# Side-chain changes in a nanobody directed at an SCP2 domain-containing protein

The target is an SCP2 domain-containing protein from Chloroflexota, and the sequence shown may represent a single domain of it.

Target sequence: MPLTIAELMSKMPGAFLPEKATGVDAVVHFKFTGTEPGEWNATIREGKCEVAQGIPRKEPNMTLTADSADYIKIFTGELDGMKAFMEGKIKLGGDLNLAMKLMQMFKIR

Starting nanobody (VHH) sequence: QLQLVESGGGLVQAGGSMRLSCAASRNDEQILVGWHRQAPGKQRELVAKILQEFIYYADSVKGRFTISRDNTKNTVYLQMNSLKVEDTAVYYCAAEDVPDGKDYWGQGTQVTVSS

The target site comprises helical residues M82, F85, M86, E87, L96, N97 and M100, strand residues T63, K91, L92 and G93, and loop residues G88 and G94. Numbering is sequential along each chain and follows no antibody scheme. All structures and outcomes below are computed predictions about the interface, not measurements. Each round alters the baseline, the best design so far.

## Round 1: V98W

In short, V98W likely makes binding far worse. In the starting design, V98 of the binder's CDR3 rests against target L92 and L96. With tryptophan, the nanobody cannot be placed reliably on the target, plausibly because the indole is too large for this space. The starting design remains the baseline.

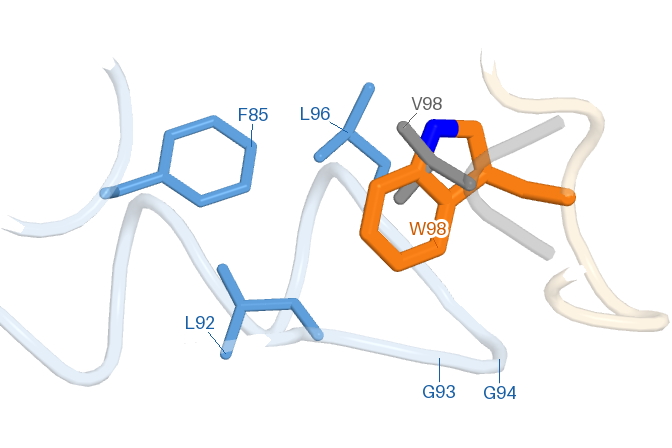
V98W beside target F85, L92 and L96, with the old side chain gray, the new one orange and target residues blue. In every panel, a dashed line is a polar contact in that particular model; some don't hold up in repeat predictions, and the text doesn't count them.

## Round 2: F54P

The predicted affinity with F54P falls far below that of the baseline. The CDR2 phenylalanine lies against target M82, M86 and M100, whose flexible, sulfur-containing side chains suit an aromatic ring. The variant yields no dependable complex, perhaps because proline removes the ring and constrains the loop. The change is discarded.

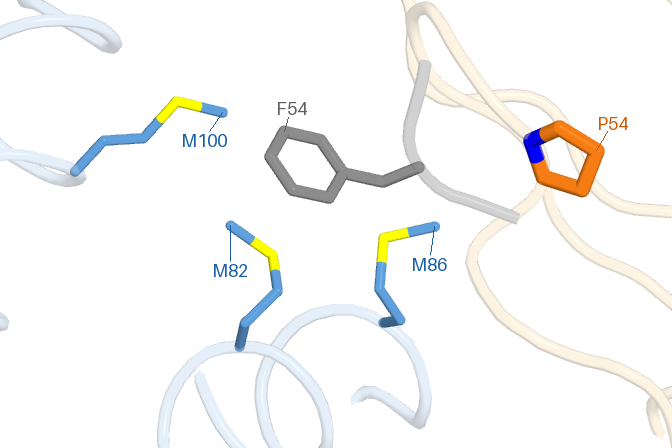
F54P near target M82, M86 and M100, with the variant superimposed on the earlier pose.

## Round 3: E96Y+G101E

In the E96Y+G101E mutant, predicted binding is greatly enhanced. Binder E96 forms a salt bridge with target K91, whereas tyrosine lies along that lysine and hydrogen-bonds to the target L92 backbone. Also in CDR3, position 101 exchanges a backbone hydrogen bond to K91 for contact with target G93.

Elsewhere, binder Q30 gains a hydrogen bond to the target L96 backbone, and binder V98 meets G93. The binder loses the backbone bond from P99 to target G94 and the salt bridge from D103 to K91. Close fit along the strand may matter more than charge pairing, although neither change can be credited alone. Both enter the baseline.

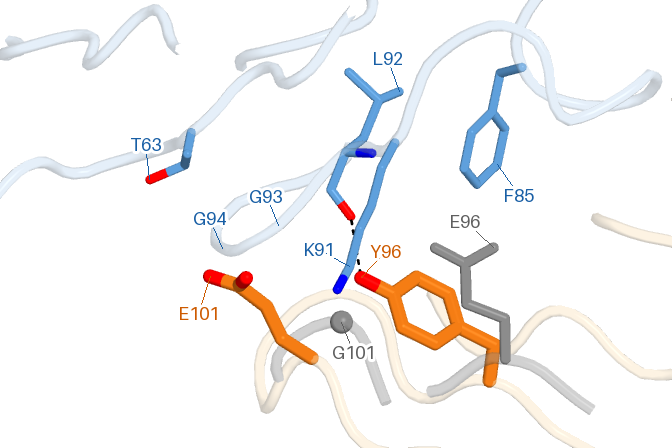
E96Y+G101E beside target K91, L92, G93 and G94.

## Round 4: Q52R

In terms of predicted binding, the Q52R variant is improved. The CDR2 glutamine contacts target M100, while arginine hydrogen-bonds to target N97. Its greater length probably brings a donor within reach of the asparagine amide. R52 is carried forward.

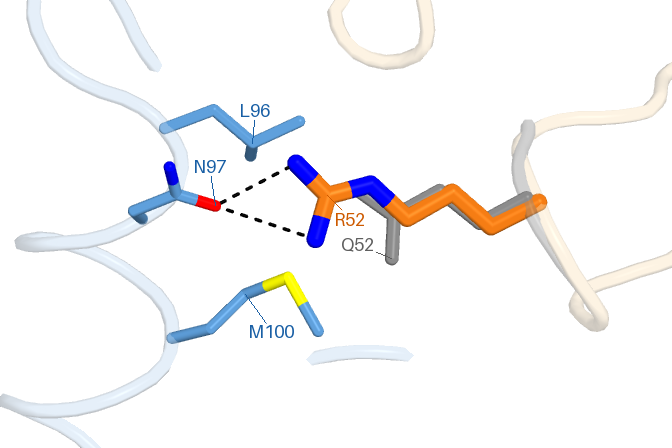
Q52R with target L96, N97 and M100.

## Round 5: F54W+V98T

Introducing F54W+V98T gives a binder predicted to be much weaker. W54 retains the contacts with target M82, M86 and M100. T98 keeps valine's backbone bond to target G94 and adds a hydrogen bond there, but loses packing against target L92, G93 and L96. Lost nonpolar contact or the larger ring could be responsible, and neither change is kept.

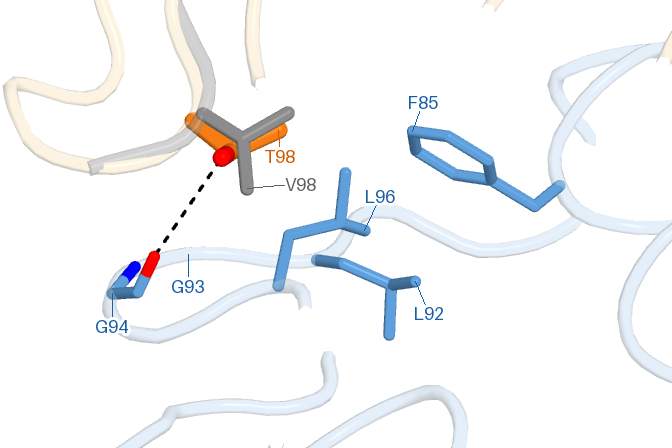
V98T with target L92, G93, G94 and L96.

## Round 6: I55W

Put briefly, I55W is expected to bind far worse. Both isoleucine and tryptophan at this CDR2 position only graze target M86, and binder Y96 loses a contact with target F85. These contacts do not readily explain so large an effect. I55 stays.

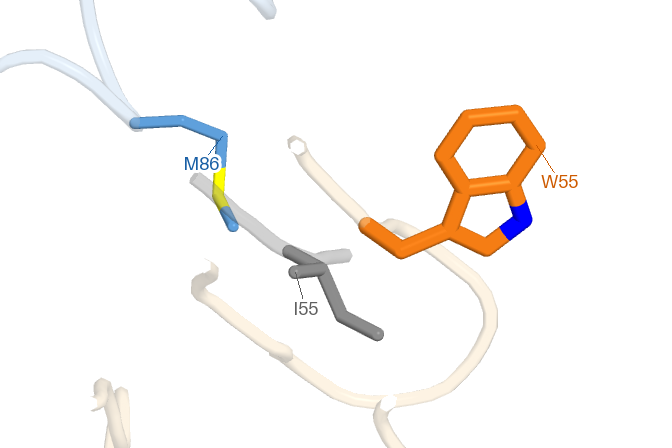
I55W next to target M86.

## Round 7: Q30N+L51I

The computed affinity conferred by Q30N+L51I exceeds that of the baseline. In CDR1, glutamine contacts target L96 and hydrogen-bonds to its backbone, while the shorter asparagine scarcely reaches it. In CDR2, isoleucine keeps leucine's contacts with target M86 and L96 but not F85. Binder Y96 and V98 also lose contact with target F85 and L92, respectively.

These losses leave the gain unexplained, though a β-branched residue may suit the backbone at position 51. Both changes join the baseline.

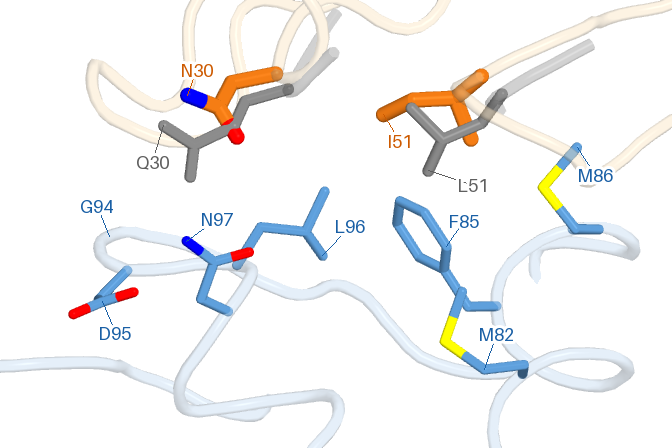
Q30N+L51I among target F85, M86, L96 and their neighbors.

## Round 8: I51W+R52S

In the I51W+R52S mutant, modelled binding is sharply diminished. Tryptophan adds target M82 and M100 to isoleucine's partners, whereas serine loses arginine's packing against target L96 and M100 and its bond to N97.

Binder V98 regains target L92 and binder D103 its salt bridge, but binder L32 and Y56 lose target M86, and binder F54 loses M100. The indole may crowd its neighbors, an effect inseparable here from the removal of arginine. The baseline stands.

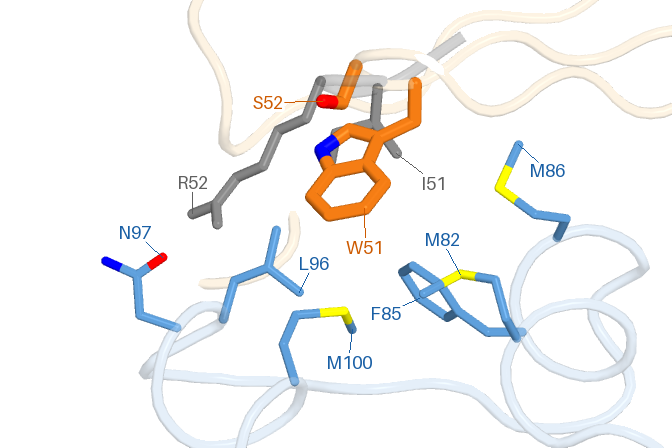
I51W+R52S with target M82, M86, L96, N97 and M100.

## Round 9: I51G+I55V

As a binder, the I51G+I55V variant is predicted to be severely impaired. The nanobody adopts a different pose, in which G51 merely brushes target E59 and V55 has no consistent partner. Glycine removes the side chain that meets target M86 and L96, which may unseat CDR2, though valine could contribute. Both changes are dropped.

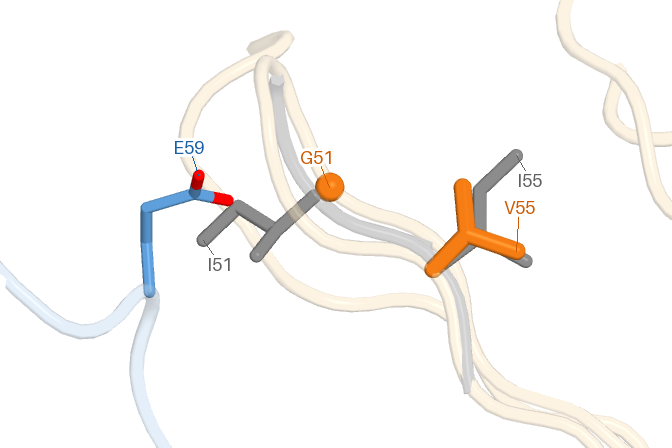
I51G+I55V near target E59, with the old binder superimposed on the new pose.

## Round 10: Y96W

With Y96W in place, the nanobody is expected to bind about as well as the baseline. Tryptophan preserves the contact with target K91 and the hydrogen bond to the target L92 backbone. It also reaches target F85, while binder K49 loses its bond to the target M86 backbone. Either aromatic donor appears adequate, and Y96 is retained.

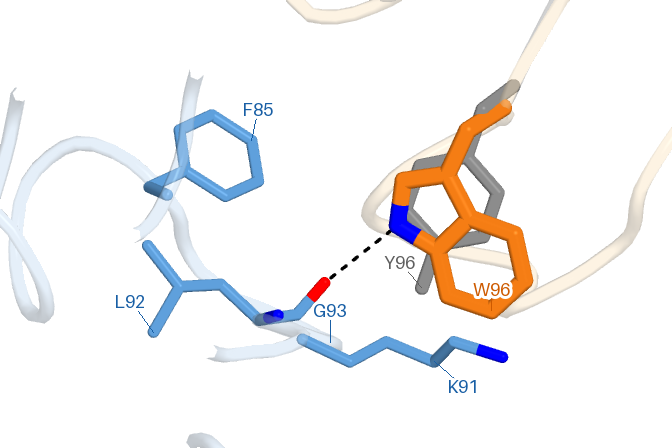
Y96W beside target F85, K91, L92 and G93.

## Round 11: V98S

In brief, V98S likely weakens binding greatly. Serine keeps valine's contact with target G93 and backbone bond to target G94, and adds a hydrogen bond to the G94 backbone. Binder R52 loses contact with target L96. A hydroxyl is costly to remove from water, so the added bond may not compensate for replacing a nonpolar side chain. V98 stays.

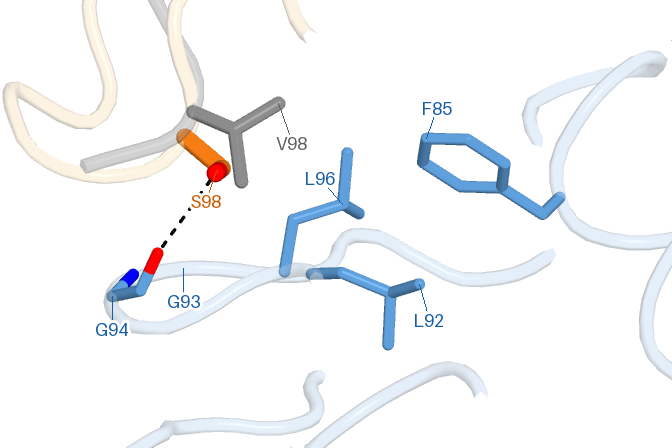
V98S with target G93, G94 and L96.

## Round 12: E29M+K49Q

The predicted affinity with E29M+K49Q trails that of the baseline by a wide margin. E29 in CDR1 only skims target L96, whereas K49 in CDR2 lies against target M86 and hydrogen-bonds to its backbone. No reliable complex emerges for the variant. Losing the lysine is a plausible cause, but it is not tested alone. Neither change is adopted.

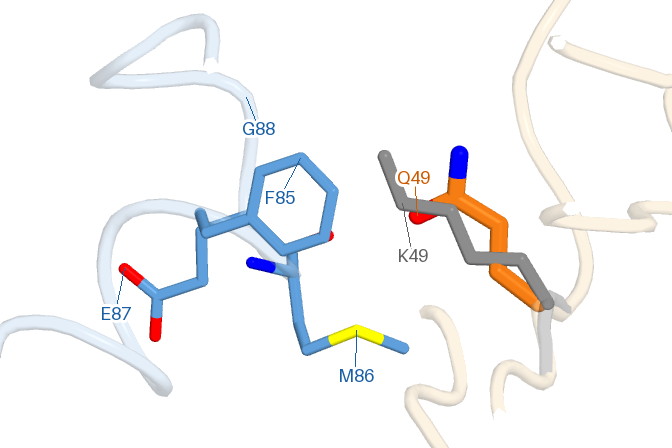
K49Q near target F85, M86, E87 and G88, with the variant superimposed on the earlier pose.

## Round 13: L32M+Y96W

In the L32M+Y96W mutant, computed binding is essentially preserved. Methionine in CDR1 meets target F85 and M86 as leucine does, and W96 reproduces tyrosine's interactions with target K91 and L92. Each change conserves the character of its side chain, which probably accounts for the tolerance. The baseline is unchanged.

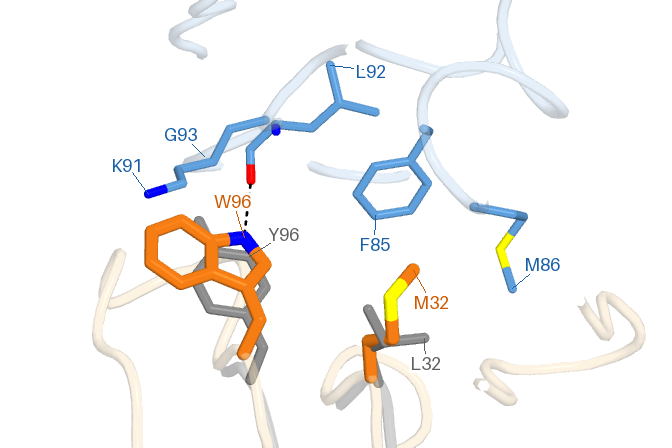
L32M+Y96W with target F85, M86, K91 and L92.

## Round 14: R52E+I55M

In predicted binding, the R52E+I55M variant is heavily impaired. Glutamate makes only glancing contact with target L96 and N97, losing arginine's packing and hydrogen bond. M55, like isoleucine, stays at the fringe of target M86. Binder I51 and V98 gain contact with target F85 and L92, respectively. The contacts point toward position 52 without isolating it, and both changes are rejected.

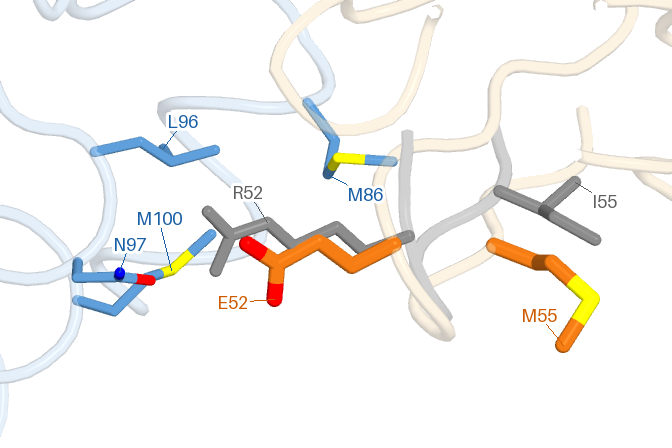
R52E+I55M with target M86, L96, N97 and M100.

## Round 15: R52Y

Substituting R52Y leaves a binder expected to be far weaker. Tyrosine still lies against target L96 and M100, and binder V98 gains contact with target L92, but the hydrogen bond to target N97 disappears. This single change suggests that packing cannot replace arginine's polar tip. R52 remains.

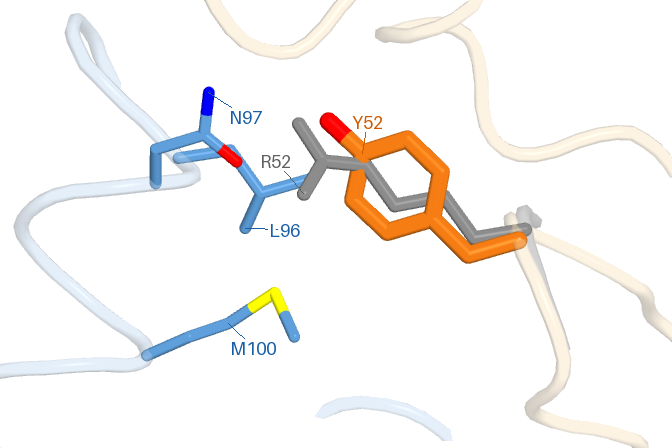
R52Y beside target L96, N97 and M100.

## Round 16: V98R

Stated simply, V98R is predicted to bind far worse. Valine sits against target G93 and shares a backbone hydrogen bond with target G94, while the arginine variant has no trustworthy placement. A long, charged side chain probably fits poorly where the backbones approach so closely. The change is set aside.

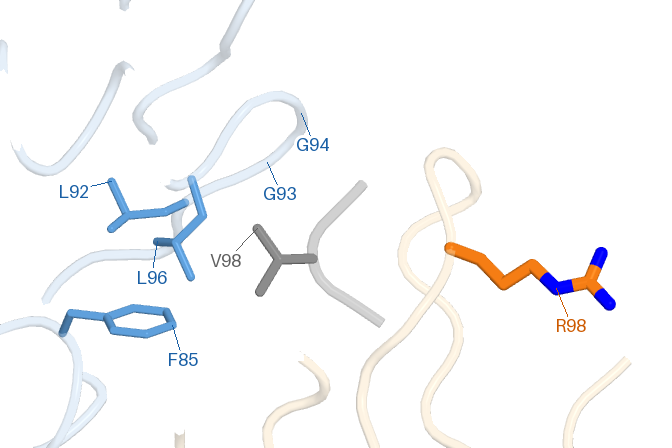
V98R near target L92, G93, G94 and L96, with the variant superimposed on the earlier pose.

## Round 17: I51V+Y96K

The modelled affinity with I51V+Y96K lies far below that of the baseline. Binder I51 contacts target M86 and L96, and binder Y96 engages target K91 and L92, but the variant cannot be positioned with confidence. Valine offers less nonpolar surface, and lysine replaces a ring with a positive charge near K91. Either could contribute, and neither is kept.

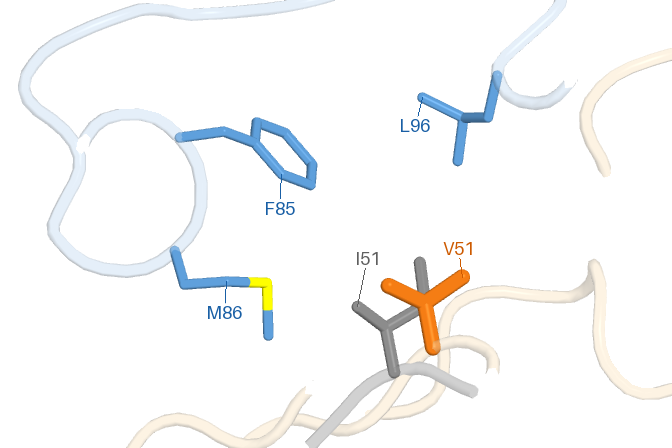
I51V with target F85, M86 and L96.

## The final design: Q30N+L51I+Q52R+E96Y+G101E

The highest-ranked design is the baseline established in round 7. It is predicted to bind far better than the starting design, and its interface is modelled with confidence.

Final sequence: QLQLVESGGGLVQAGGSMRLSCAASRNDENILVGWHRQAPGKQRELVAKIIREFIYYADSVKGRFTISRDNTKNTVYLQMNSLKVEDTAVYYCAAYDVPDEKDYWGQGTQVTVSS

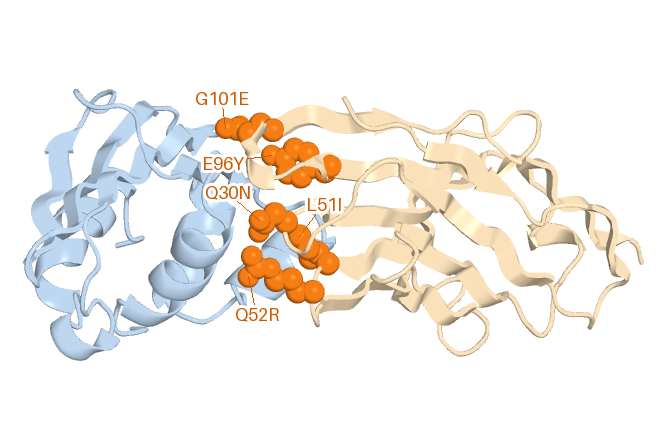
The final complex, with the target pale blue, the binder pale orange and side chains that differ from the start as orange spheres.

## What the predictions favor

Against the target's helices, the predictions favor nonpolar side chains of matched size. These are leucine or methionine at binder position 32 for target F85 and M86, isoleucine at 51 for M86 and L96, and phenylalanine at 54 for the methionine cluster. Binder K49 and Y56 also engage M86. At position 52, arginine ranks best among the residues tried, apparently because it combines packing with a hydrogen bond to target N97.

Along the target's strand, they favor tyrosine or tryptophan at binder position 96, covering K91 and bonding to the L92 backbone, and a compact, nonpolar valine at 98. Binder E101 is supported only together with Y96, and N30 and I51 only as a pair.

The predictions disfavor bulky or polar residues at binder position 98, proline at 54, tryptophan at 55 and replacement of R52. Evidence from paired changes also counts against glycine or tryptophan at 51, lysine at 96 and loss of K49. Added contacts alone do not ensure better predicted binding.